The target is Activator of Hsp90 ATPase homolog 1-like protein, from Cytophagales.

Target sequence: METSYSILIHARPESVWAALTEPAQMIRWMGDPEMRLEVETDWLPGSPVIVRGFHHVSFENRGTVLAAEKNRRLEYTHLSSVSRLRDIPENHTVFSFLLTPEKEHTLLALSLRNFPTESIRKHFEFYWPATLTILKEVAEENVNDSL

Starting minibinder sequence: MTEEERLAADILKVLRKMFPNVPEETIKEAIQEAGDYEKSQGYEVLYMHQFLKGIEIIDEKLK

Predicted starting complex, target first:
Amino acid sequence: METSYSILIHARPESVWAALTEPAQMIRWMGDPEMRLEVETDWLPGSPVIVRGFHHVSFENRGTVLAAEKNRRLEYTHLSSVSRLRDIPENHTVFSFLLTPEKEHTLLALSLRNFPTESIRKHFEFYWPATLTILKEVAEENVNDSL
Amino acid sequence: MTEEERLAADILKVLRKMFPNVPEETIKEAIQEAGDYEKSQGYEVLYMHQFLKGIEIIDEKLK
């Protein structure tokens, strides 16, 4: 099963890419400030993507970079430490971002695939639409700061 | 408010938004049942576990 979303971001692909990949920007849209998120990754294919935080308990979301094609495509996997699922590829959900330039803007497409449980699928389908709106705001704010 | 009550309240906030057409009392029941399930299995009741189990229980109630 695969679920897809798209959102037009009023920023160039370079700004959207920075929002998607720079840890200092990622912590601004991935969750609430109270979670005190920390992101660790070098975005090299095969390397880990680790997001740590706190929400009632400490948690760690861990995945693997599948693709990081600058300003065009970002793909990585995700499994939370609190899922009670074994850390094997079959239990990871895959997040796939595609950036398409549209004049001075970017059409960002997100696809989600591989949901180990229906509850995880419903959680992501709730999480991502709202989160993409925040990501858009972060990416557009960076354009303004650069001016 | 106890930690257990705070946990359930936080879960309710999210589940109400996820299931806007489900009566709130049904959602509260599912959250309670999720916590009871985790305890019955000998698990520590954590936010994400009770939350995900709550979704599963709501889905079963809607069938």

All structures and binding outcomes here are computed predictions, not laboratory measurements.

Arg6, in the binder's first helix, only grazes the target's His56. What does the mutation R6L do?

Prediction: Computed binding is about the same, and the starting design remains the reference, the best design so far and the basis for the next round. Leu6 also just brushes His56, so its hydrophobic side chain probably finds little to bury.

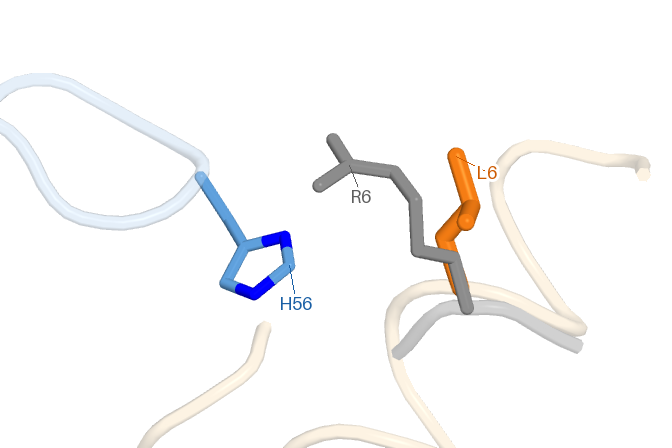
R6L beside the target's His56, with the old side chain in gray, the new one in orange and the target in blue. Dashes in these pictures mark polar contacts in a single prediction; the discussion ignores those that don't recur across predictions.

What if R6K keeps the positive charge at that glancing contact with the target's His56?

Prediction: The mutation is computed to be neutral and is not kept. Lys6 makes as little contact as arginine or leucine, which suggests that this position is too peripheral to matter much.

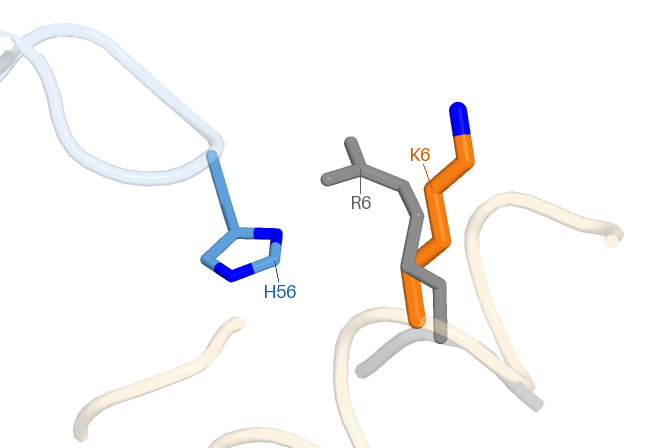
R6K and the target's His56.

One helical turn along, the binder's Asp10 rests against the target's His56 and hydrogen bonds to it. How does D10T fare?

Prediction: The variant is a poorer predicted binder, so the reference stands. Its placement on the target is too uncertain to assign new contacts. Threonine's hydroxyl, uncharged and shorter in reach, may be a weaker partner for histidine than a carboxylate.

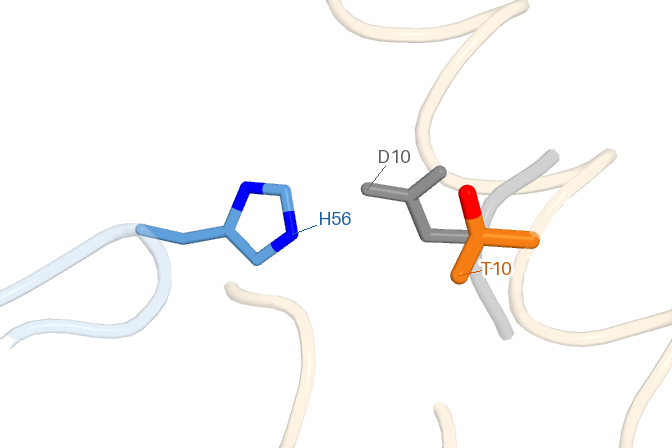
D10T, shown with the target's His56.

Met48, in the binder's third helix, lies against Val82 in a target loop. What follows from M48V?

Prediction: Modelled binding is essentially unchanged, and the reference keeps methionine. Val48 still meets Val82, so a smaller hydrophobic side chain seems sufficient for this contact.

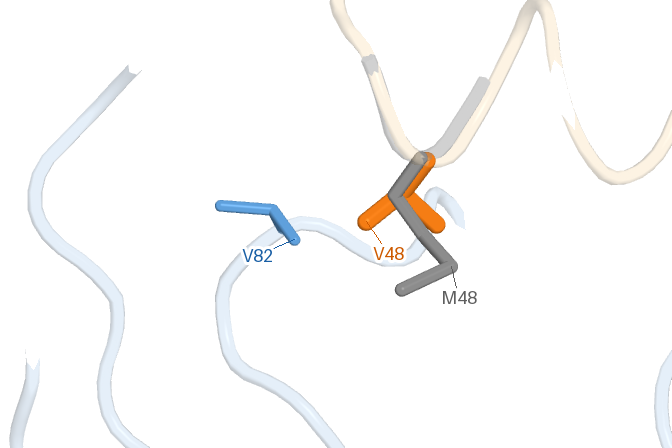
M48V next to the target's Val82.

The binder's Asp10 hydrogen bonds to the target's His56, while His49 in the third helix leans on the target's Arg84 and hydrogen bonds to both that residue and the Val82 backbone. What happens with D10S/H49S?

Prediction: The pair is computed to be unfavorable and is set aside. No reliable bound arrangement emerges. Serine may be too short to reach the old partners, but this round cannot divide the cost between the mutations.

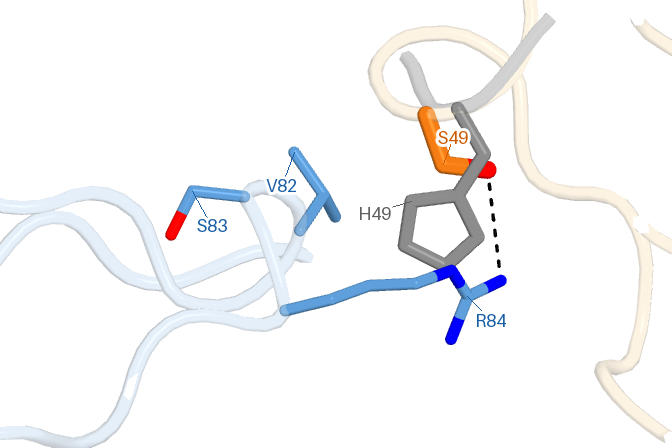
H49S with the target's Val82, Ser83 and Arg84.

Late in the binder's third helix, Asp59 sits against Lys122 of a target helix and forms a salt bridge with it. What is the effect of D59N?

Prediction: This makes a poorer predicted binder than the reference, and Asp59 stays. The new contacts are uncertain. Because asparagine is nearly the same size as aspartate but neutral, the loss of charge opposite Lys122 is the likely cause.

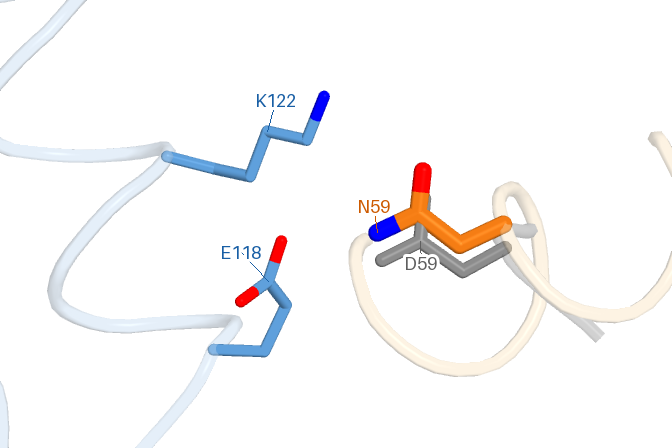
D59N with the target's Glu118 and Lys122.

D10A puts a methyl side chain where the binder's Asp10 hydrogen bonds to the target's His56. How does it compare?

Prediction: Alanine is computed to be unfavorable and is not adopted. The complex cannot be modelled with confidence, but a methyl group cannot make that hydrogen bond. Since alanine suits helices well, the missing polar interaction is a likelier explanation than a disturbed helix.

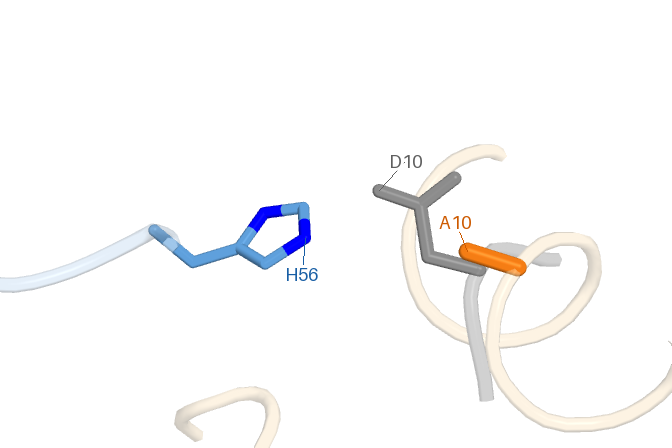
D10A and the target's His56.

The binder's Asp10 and Asp59 pair with the target's His56 and Lys122, respectively. What does D10T/D59Q do?

Prediction: The result is a far poorer predicted binder, and the reference keeps both aspartates. The variant has no dependable placement. The drop is larger than with D10T alone, suggesting that neutral Gln59 adds a cost by giving up the salt bridge, as Asn59 presumably does.

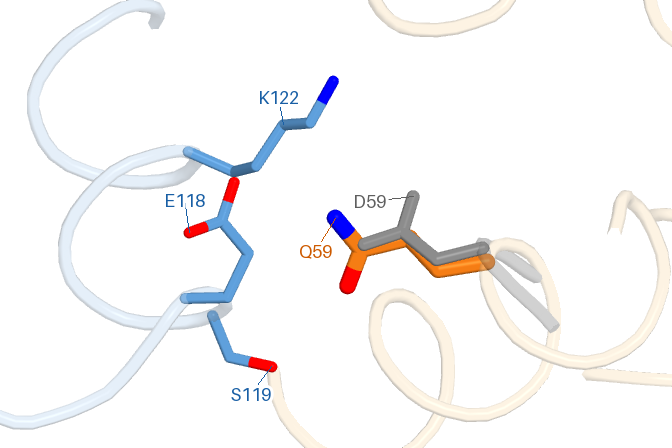
D59Q with the target's Glu118, Ser119 and Lys122.

Tyr43, in the loop before the binder's third helix, lies along the target's Arg84. What comes of Y43L?

Prediction: Computed binding is level with the reference, which retains tyrosine. Leu43 also rests on Arg84, so this contact appears to need neither an aromatic ring nor a hydroxyl.

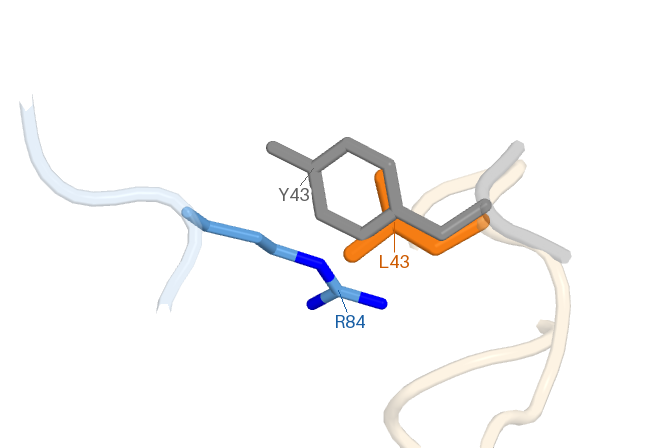
Y43L beside the target's Arg84.

The binder's His49 hydrogen bonds to the target's Arg84 and Val82 backbone from the first turn of the third helix. How does H49P fare?

Prediction: This variant is a far better predicted binder and becomes the reference. Pro49 gives up those hydrogen bonds and nestles against Val82 and Arg84. The binder's neighboring loop also gains contacts: Glu44 makes a backbone hydrogen bond with the target's Arg84, and Leu46 meets the target's Val57. Proline often disrupts the middle of a helix but can fit near its start. Here its rigid ring may both suit the target surface and steer the preceding loop toward it.

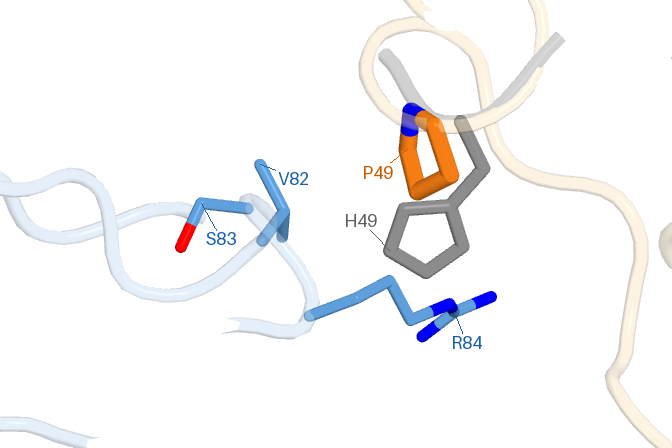
H49P with the target's Val82, Ser83 and Arg84.

In that binder loop, Tyr43 touches the target's Arg84 and Leu46 touches its Val57. What happens when Y43E/L46D makes both acidic?

Prediction: The change is computed to be strongly unfavorable and is dropped. Glu43 still lies against Arg84, while Asp46 trades the Val57 contact for a salt bridge with Arg84. An exposed charge pair may not repay the loss of hydrophobic contact, although neither mutation is tested alone.

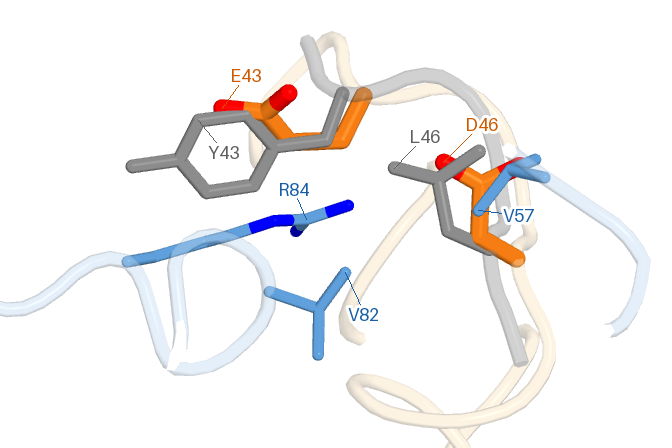
Y43E/L46D with the target's Val57, Val82 and Arg84.

Leu52, in the binder's third helix, fits against the target's Ser119 and Ile120 and has a backbone hydrogen bond with Ser119. What does L52T bring?

Prediction: It gives a much poorer predicted binder, so Leu52 remains. Where Thr52 would sit is unclear. Smaller, more polar and less suited to a helix, threonine probably cannot cover this patch as leucine does.

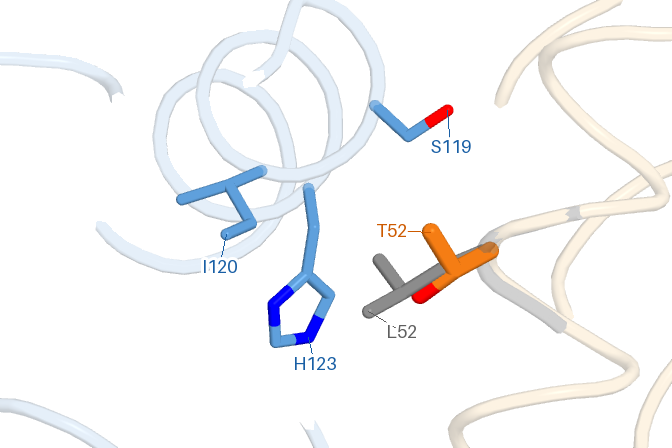
L52T with the target's Ser119, Ile120 and His123.

The binder's Asp59 offers the target's Lys122 both close contact and an opposite charge. What if D59L makes it hydrophobic?

Prediction: Leucine is computed to be highly unfavorable, and the reference is unchanged. Its contacts cannot be read reliably. Leucine could in principle lie along lysine's carbon chain, but together with the asparagine and glutamine variants, this result points to a need for negative charge.

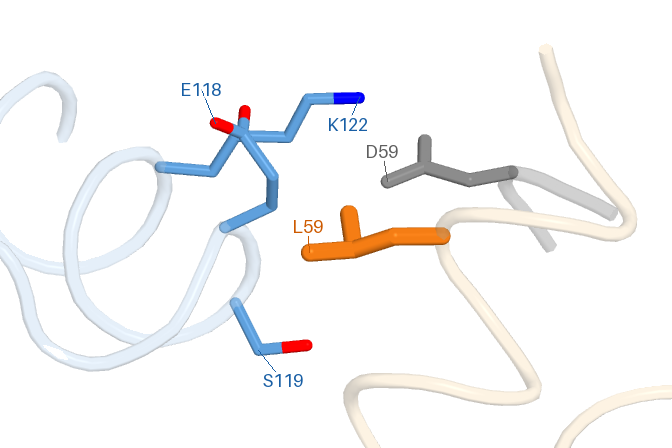
D59L, laid onto the reference's pose, with the target's Glu118, Ser119 and Lys122.

Glu38, in the binder's second helix, forms a salt bridge with the target's Arg84, and the binder's Pro49 touches that arginine and Val82. How does E38Y/P49E compare?

Prediction: The double mutant is a far poorer predicted binder and is discarded. Its bound position is unresolved. Tyrosine cannot keep the salt bridge, and glutamate lacks proline's rigid ring, so either change, or both, could be responsible.

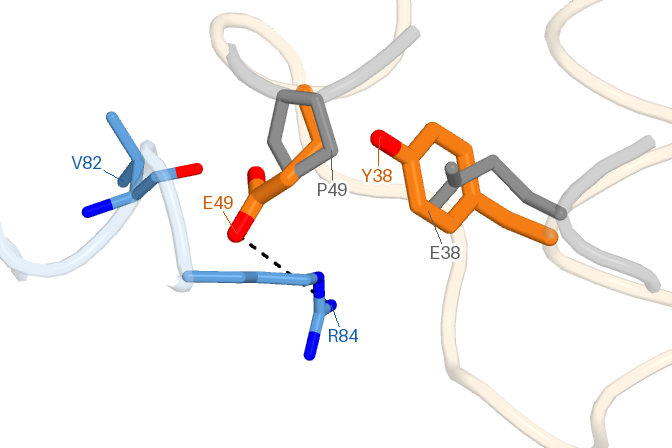
E38Y/P49E with the target's Val82 and Arg84.

Val14, in the binder's first helix, contacts the target's Phe126, while the binder's Glu38 pairs with the target's Arg84. What is the outcome of V14W/E38Q?

Prediction: Together they are computed to be very unfavorable, and neither is carried forward. There is no trustworthy picture of the new contacts. Bulky tryptophan may crowd Phe126, and glutamine removes a charge opposite Arg84, but the effects cannot be separated.

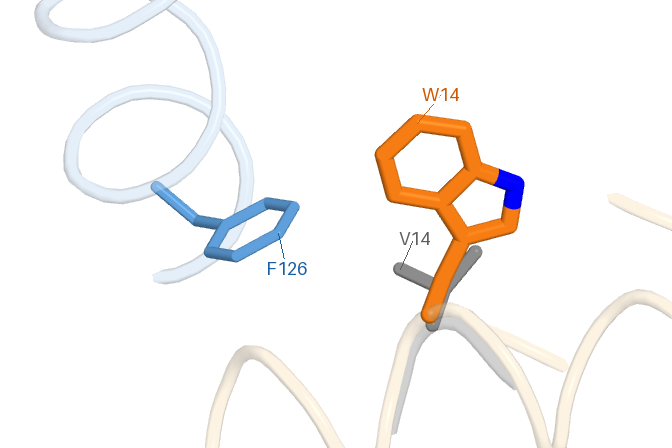
V14W and the target's Phe126.

Leu7, in the binder's first helix, rests against the target's His56. What does swapping it for its isomer, L7I, do?

Prediction: The variant is a better predicted binder and becomes the reference, carrying Ile7 along with Pro49. Ile7 touches the same histidine, so the contacts alone do not explain the gain. Branching closer to the backbone may give a snugger fit.

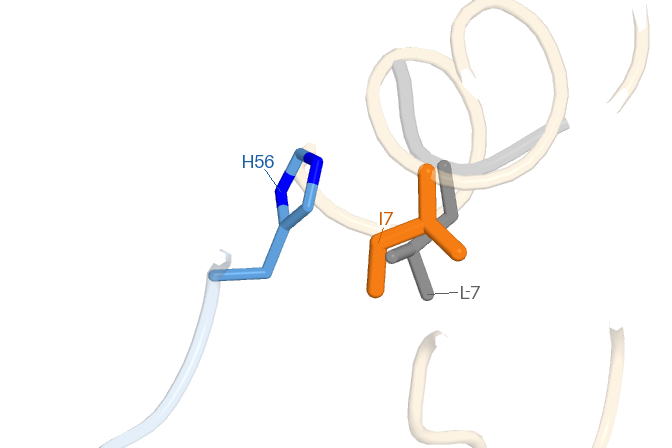
L7I beside the target's His56.

In the binder's third helix, Met48 touches the target's Val82 and Phe51 lies against its His123. What happens with M48F/F51Y?

Prediction: The pair is computed to be favorable, and both mutations join the reference. Phe48 keeps Val82 and also reaches the target's Ser80, Ser83 and His123. Tyr51 stays against His123 and adds a hydrogen bond to it, while the binder's Met18 loses contact with the target's Lys122. The broader aromatic surface and the new hydroxyl may both help, but neither is tested separately.

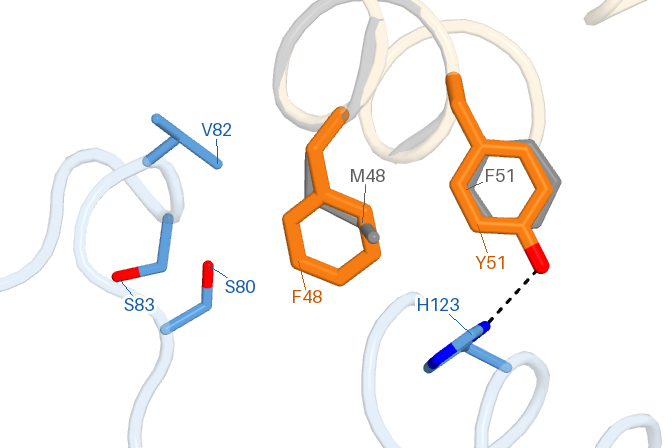
M48F/F51Y with the target's Ser80, Val82, Ser83 and His123.

The best design overall carries L7I/M48F/H49P/F51Y. It is a far better predicted binder than the starting design, and its interface is modelled with confidence.

Final sequence: MTEEERIAADILKVLRKMFPNVPEETIKEAIQEAGDYEKSQGYEVLYFPQYLKGIEIIDEKLK

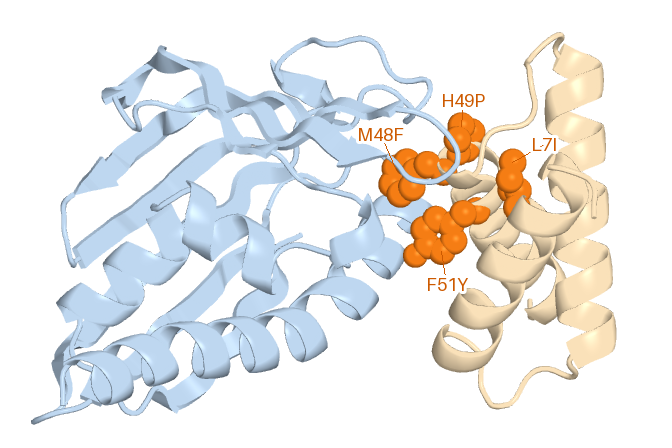
The whole final complex, with the target in pale blue, the binder in pale orange and the side chains of L7I/M48F/H49P/F51Y as orange spheres.

What does this target want from a binder?

The predictions favor a third helix that covers the target's Val82 loop and Ser119 helix with mostly hydrophobic side chains. Proline at binder position 49 gives the largest computed gain, and leucine at 52 suits the target's Ser119 and Ile120. Phe48 and Tyr51 are favored as a pair, offering aromatic surface and a hydrogen bond around the target's His123.

Around that center, they favor acidic binder residues with specific target partners: Asp10 for His56, Asp59 for Lys122 and possibly Glu38 for Arg84, though Glu38 is only changed alongside other residues. Isoleucine is preferred to leucine at binder position 7. The binder's Val14 and Leu46 provide nonpolar contact with the target's Phe126 and Val57, respectively, while positions 6 and 43 tolerate the single substitutions tried.

The predictions argue against removing the charge at binder positions 10 or 59, putting a small polar residue such as threonine at 52, making 43 and 46 acidic together, or replacing Glu38 along with either Pro49 or Val14 in the ways tried. They also caution against judging a design by its polar bonds alone, since a variant that gains a salt bridge is a far poorer predicted binder, while the one that trades His49's hydrogen bonds for proline is a far better one.